# Shaping a nanobody against a 2Fe-2S ferredoxin-type protein

The nanobody covers a surface near the N-terminus of its target, a 2Fe-2S ferredoxin-type domain-containing protein from Paraferrimonas. Strands carrying aromatic side chains lie among polar loops, with a helix alongside.

Target sequence: MSWIYLKNHKPIFYADDNRTLLETLEDNKVESYSECRNGYCGTCRIKLVNGEVSYPDEPLSHVESDECLPCCCYPVGDVEVNIE

Starting nanobody: EVQLVESGGGLVQPGGSLRLSCAASGVTFDIVAVGWFRQAPGKGREFVATHYDEDDDYRTNYADSVKGRFTISRDNAGNSVYLQMNSLRAEDTAVYYCLFATVYGLTFRGGYQYWGQGTQVTVSS

In silico complex, binder last:
Amino acid sequence: MSWIYLKNHKPIFYADDNRTLLETLEDNKVESYSECRNGYCGTCRIKLVNGEVSYPDEPLSHVESDECLPCCCYPVGDVEVNIE
Amino acid sequence: EVQLVESGGGLVQPGGSLRLSCAASGVTFDIVAVGWFRQAPGKGREFVATHYDEDDDYRTNYADSVKGRFTISRDNAGNSVYLQMNSLRAEDTAVYYCLFATVYGLTFRGGYQYWGQGTQVTVSS
């Protein structure tokens, strides 16, 4: 279990419940953006300020080390993200 | 001091029902999630259900193995969380733990997790 930290939202608990980062953000009413929801288009891309994420399947879109694709990744321990 | 007390476990036949309860005392921080986890002999602790406390239509999530059979609920007044377990199966045999996840304010790093002592559920014919 771990925590997701955001700039303007209470920390979000991640229960290791096999939900993606995007699904977890949506469950906590954090507005986010995605079109393909499978890492194909990259529209869900957000800043990964701290921590790590895992991708069970390698995303087709390019991902910088300070970014993540919430639609297809999972937190590894505590993470901090910035959605703007 | 935060204390979580689970109750309601026991021995039940396959197809039976149990209702687990978890009462929290001493909680002074905002509760952002509550949940149930379980640990079968020789296995790691696994997710069962969560209830996010943030909205008027509250969001719940269930492990696929229990979906449709288990229901998490919360008593807002009592700081209690419940797990209604129906159509129990032998593979549901485990120690069940309740969880309260809490935070200080909006942007603090260091959310807190509080766990109960566990209650044994045994499903056996």

All structures and outcomes here are computed, so read every effect on binding as a prediction. Numbering is sequential along each chain, without an antibody scheme. Each mutant changes the nanobody and is compared with the reference, the best design so far.

## 1. What does a methyl group do in G111A?

G111, in CDR3, makes a backbone hydrogen bond to target W3. The mutant is level with the reference by the score and is set aside. Alanine packs against target W3 and P11, perhaps offsetting the lost bond.

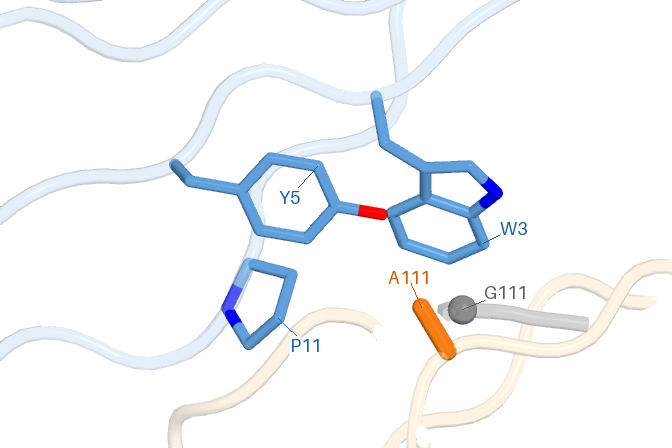
G111A beside target W3, Y5 and P11, with old side chains gray, new ones orange and target residues blue. In every panel, a dashed line is a polar contact in that particular model; the discussion ignores those that don't recur across predictions.

## 2. What follows from A33I, F108G and Y112I together?

A33 in CDR1 rests on target F13. In CDR3, F108 grazes target Y5 and P11, and Y112 grazes W3. By the score, the mutant is far inferior, and no reliable pose emerges. Isoleucine may crowd F13, or glycine loosen the loop, but the effects cannot be separated.

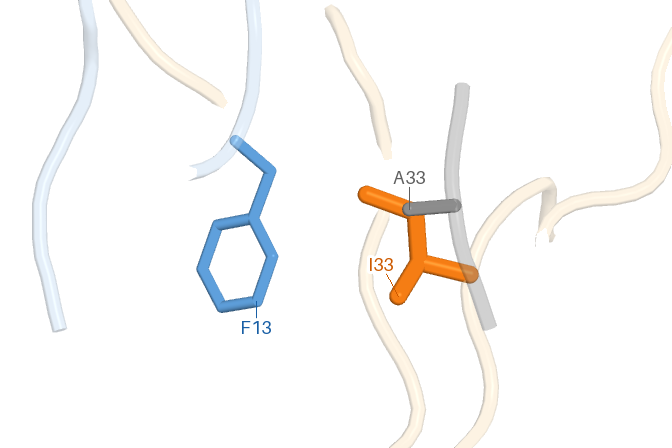
A33I beside target F13.

## 3. How much does charge matter in D57A?

D57 in CDR2 forms a salt bridge with target K29. The score rates the mutant about equal, so the reference stands. Alanine hardly reaches K29, suggesting that the bridge adds little, as is common where water competes for the charges.

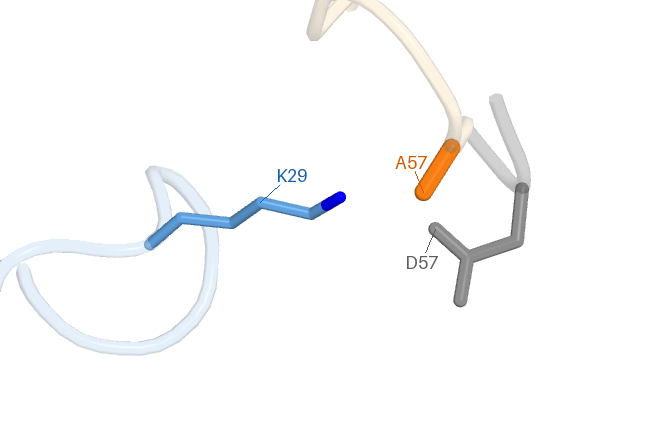
D57A beside target K29.

## 4. What happens when Y112E swaps a ring for an acid?

Y112 only brushes target W3. The score is essentially unmoved, and tyrosine stays. Glutamate brushes W3 too, so this side chain probably contributes little to the interface.

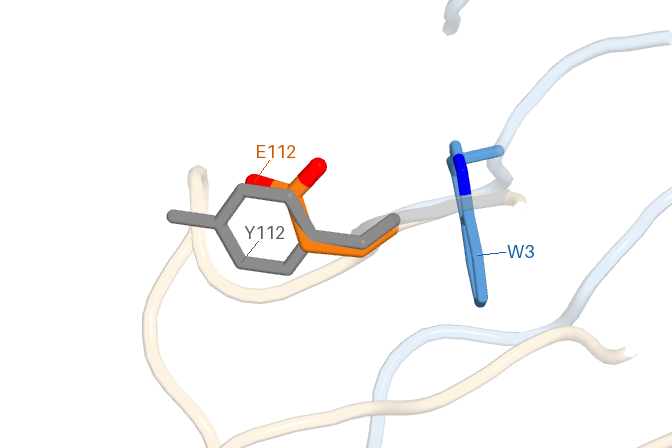
Y112E beside target W3.

## 5. How do Y52L, D57H and V103D fare?

Y52 in CDR2 hydrogen-bonds to the backbone of target F13 and lies against F13 and N28. D57 pairs with target K29, while V103 in CDR3 contacts target W3 and P11. This mutant proves far inferior by the score and has no dependable pose. Burying aspartate against nonpolar rings could be costly, though no change is tested alone.

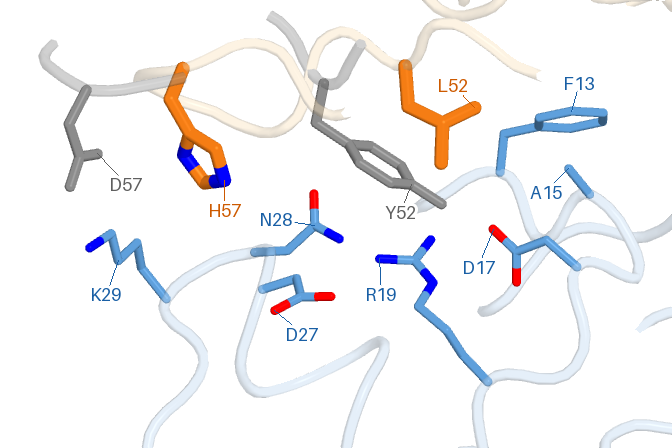
Y52L and D57H with target F13, A15, D17, R19, D27, N28 and K29.

## 6. What does a larger side chain do in L106W?

L106 in CDR3 leans on target K10. The mutant is superior by the score and becomes the reference. Tryptophan spreads across target N8, H9, K10 and P11, its broad ring probably covering more of this loop than leucine can. Nanobody F108 also settles against target Y5, while framework N61 stops packing on target R19.

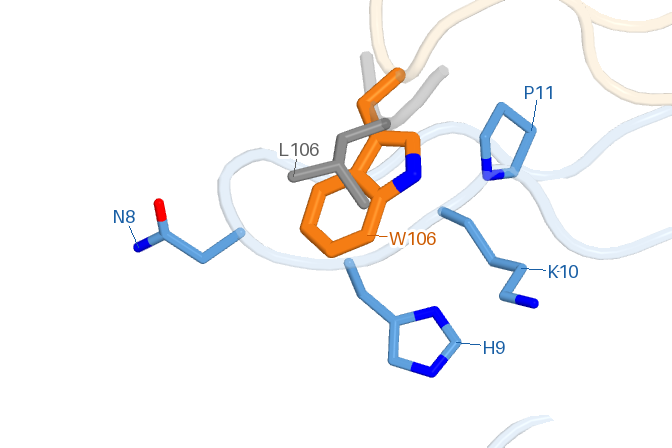
L106W beside target N8, H9, K10 and P11.

## 7. How does F108W compare?

F108 now touches target Y5, N50 and E80. By the score, tryptophan is superior, and it is carried forward. It keeps those partners and adds target D78 and V79. The larger ring, with its polar NH, plausibly suits a patch mixing aromatic, aliphatic and acidic groups.

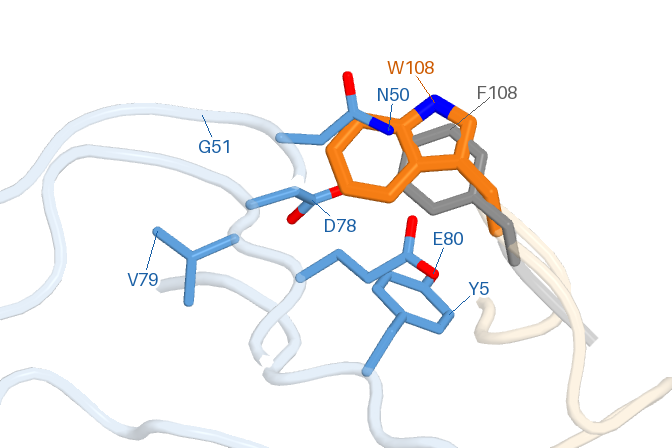
F108W with target Y5, N50, G51, D78, V79 and E80.

## 8. What does G111A do in this reference?

The backbone of G111 now hydrogen-bonds to target Y5. This time the mutant is far inferior by the score. Alanine again meets target W3 and P11, but the bond disappears, and nanobody W106 and W108 lose target P11 and N50, respectively. A methyl group tolerated earlier seems to displace the loop once it carries both tryptophans.

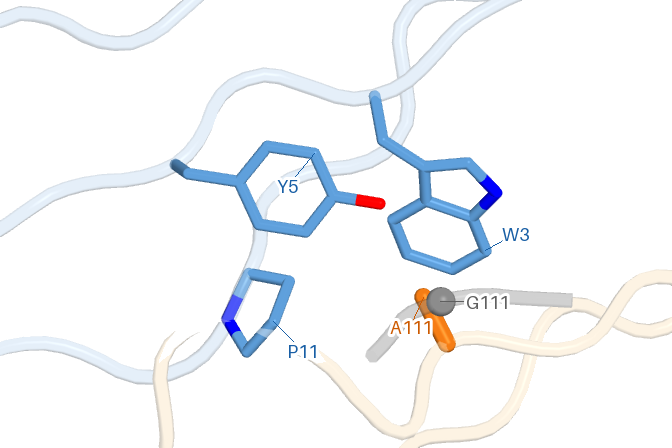
G111A beside target W3, Y5 and P11.

## 9. What comes of Y52D, W108S and Q113E?

Y52 holds target F13, and W108 covers the patch around target Y5. Q113 in CDR3 touches target M1 and F13 and bonds to the M1 backbone. The score marks the mutant as inferior. Aspartate finds no stable partner and serine scarcely reaches target Y5 and E80, though glutamate hydrogen-bonds to W3. Losing two aromatic rings may explain this, but their shares are unknown.

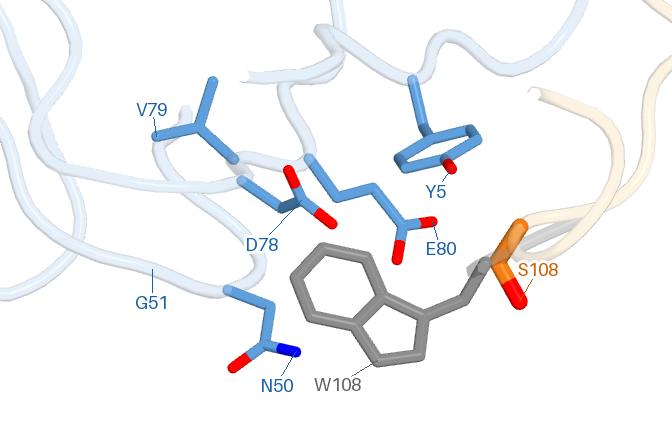
W108S with target Y5, N50, G51, D78, V79 and E80.

## 10. What does W108L reveal about side-chain shape?

W108 spans target Y5, N50, D78, V79 and E80. Leucine is inferior by the score. It makes no lasting target contact, and nanobody R109 loses its backbone bond to target Y5. Given the phenylalanine and serine results, this position appears to need a broad ring, beyond simple hydrophobicity.

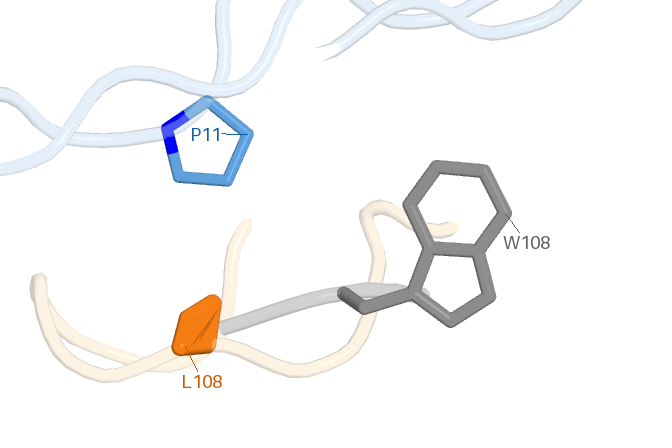
W108L near target P11, with the old binder laid onto the new pose.

## 11. What does trimming do in V103A?

V103 sits against target W3 and P11. The result is inferior by the score. Alanine retains only P11, and nanobody Q113 lets go of target M1. Valine's branches probably fill the space next to W3.

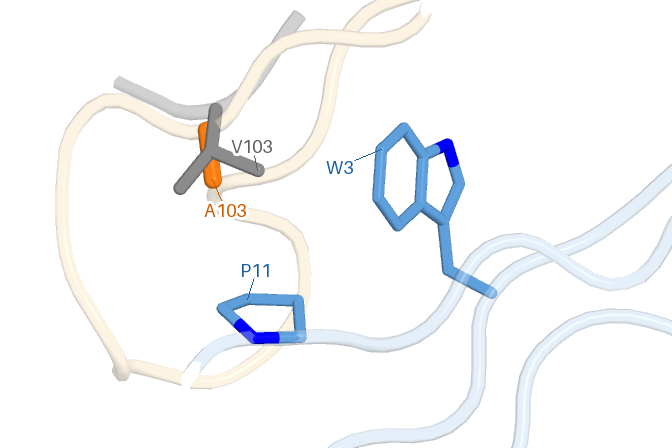
V103A beside target W3 and P11.

## 12. Where do Y52G, R59K and Q113H lead?

Y52 engages target F13, and Q113 engages M1 and F13. R59 in CDR2 hydrogen-bonds to target N28 and the D27 backbone. The mutant roughly ties by the score and is not kept. Glycine loses steady contact, lysine only packs on D27, and histidine only on M1. New salt bridges from nanobody D53 and D55 to target K10 may compensate, so Y52 seems dispensable in this setting.

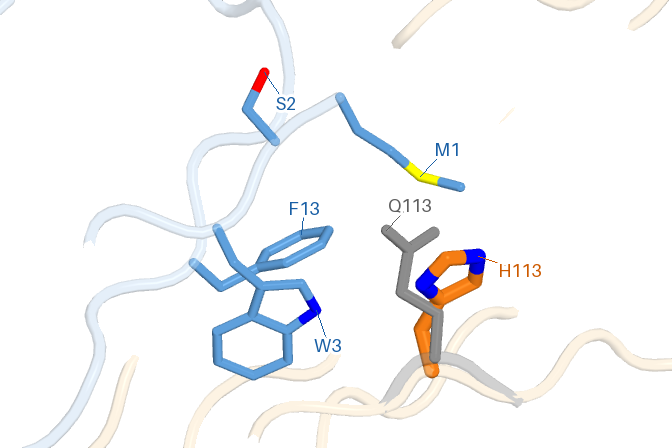
Q113H with target M1, S2, W3 and F13.

## 13. What does extra length do in A101M?

A101 in CDR3 nestles against target W3 and F13. By the score, the mutant is far inferior. Methionine touches both rings, but nanobody A33 and Y52 no longer pack on target F13. The longer side chain likely wedges apart a snug fit.

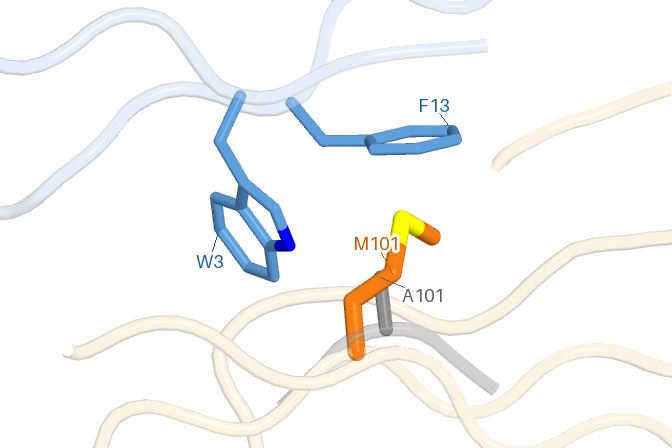
A101M beside target W3 and F13.

## 14. How do L99V, G111R and Y112W combine?

Within CDR3, L99 contacts target F13, G111 bonds to target Y5, and Y112 skims target W3. The combination is far inferior by the score, leaving no trustworthy pose. Arginine is a plausible cause, since even alanine at 111 fares poorly in this reference, but the other changes may contribute.

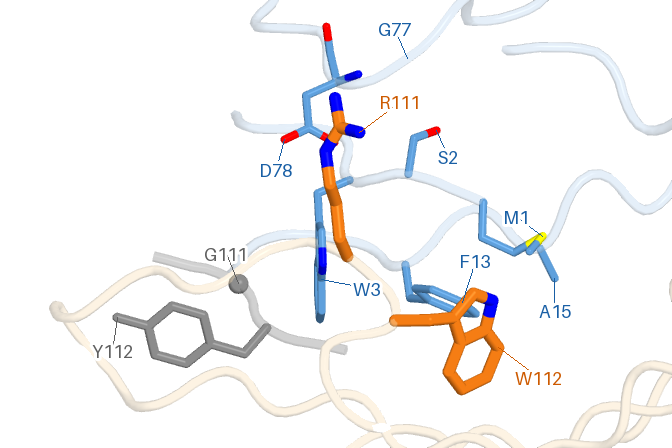
G111R and Y112W laid onto the earlier design's pose, with target M1, S2, W3, F13, A15, G77 and D78.

## 15. What does a ring in CDR1 do in D30W?

D30 makes only glancing contact with target K10. The score finds this mutant inferior. Tryptophan packs against K10, and nanobody E54 gains a salt bridge to the same lysine. These added contacts leave the decline unexplained.

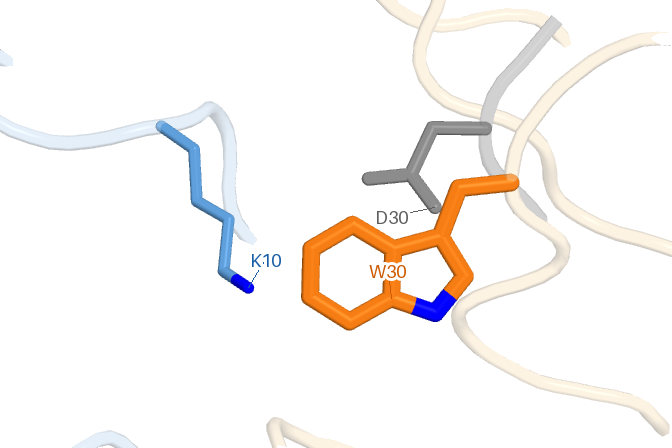
D30W beside target K10.

## 16. What results from D30G, R59Y and T107L?

D30 grazes target K10, R59 bonds to target D27 and N28, and T107 in CDR3 brushes target Y5. This mutant is superior by the score and becomes the reference. Glycine has no steady contact, and leucine still only brushes Y5. Tyrosine lies against target D27 and N28 and hydrogen-bonds to R19 and N28, while nanobody Y52 also bonds to R19. A neutral ring may suit target R19 better than another arginine does, though no mutant isolates that change.

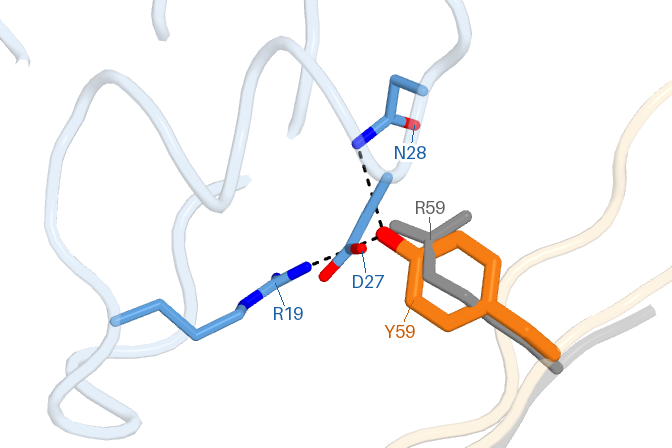
R59Y beside target R19, D27 and N28.

## What does this target want from a binder?

The best design carries D30G, R59Y, L106W, T107L and F108W. It is far superior to the start by the score, and its predicted interface is moderately confident.

Final nanobody: EVQLVESGGGLVQPGGSLRLSCAASGVTFGIVAVGWFRQAPGKGREFVATHYDEDDDYYTNYADSVKGRFTISRDNAGNSVYLQMNSLRAEDTAVYYCLFATVYGWLWRGGYQYWGQGTQVTVSS

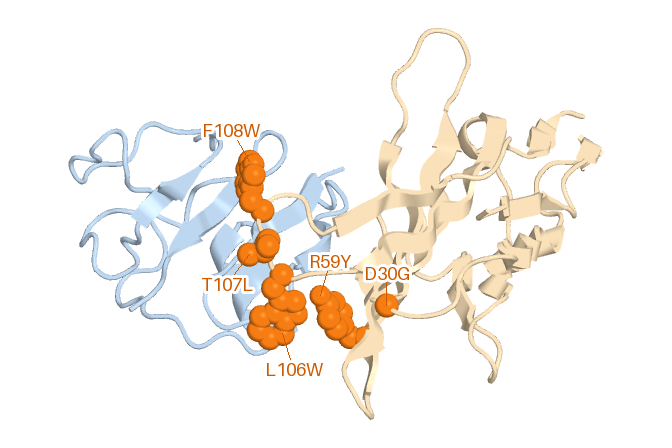
The whole final complex, target pale blue and binder pale orange, with side chains that differ from the start as orange spheres.

The predictions favor a close, nonpolar fit around target W3, P11 and F13. In the nanobody, that means a small side chain at 101 and branched valine at 103, with V32, A33 and L99 completing the contact. They favor tryptophan at 106 over the target's N8–P11 loop and at 108 over the patch around Y5. With both present, glycine suits 111, whose backbone joins those of nanobody R109 and G110 in bonding to target Y5.

Toward the polar edge, nanobody Y52, Y59 and N61 supply hydrogen bonds around target D17, R19 and N28, although the evidence for each is less direct. Positions 57 and 112 appear tolerant in the starting design.

The predictions argue against bulk at nanobody 101 or 111, smaller side chains at 103 or 108, and tryptophan at 30. Added contacts alone do not ensure stronger predicted binding, particularly when they disturb the packing around them.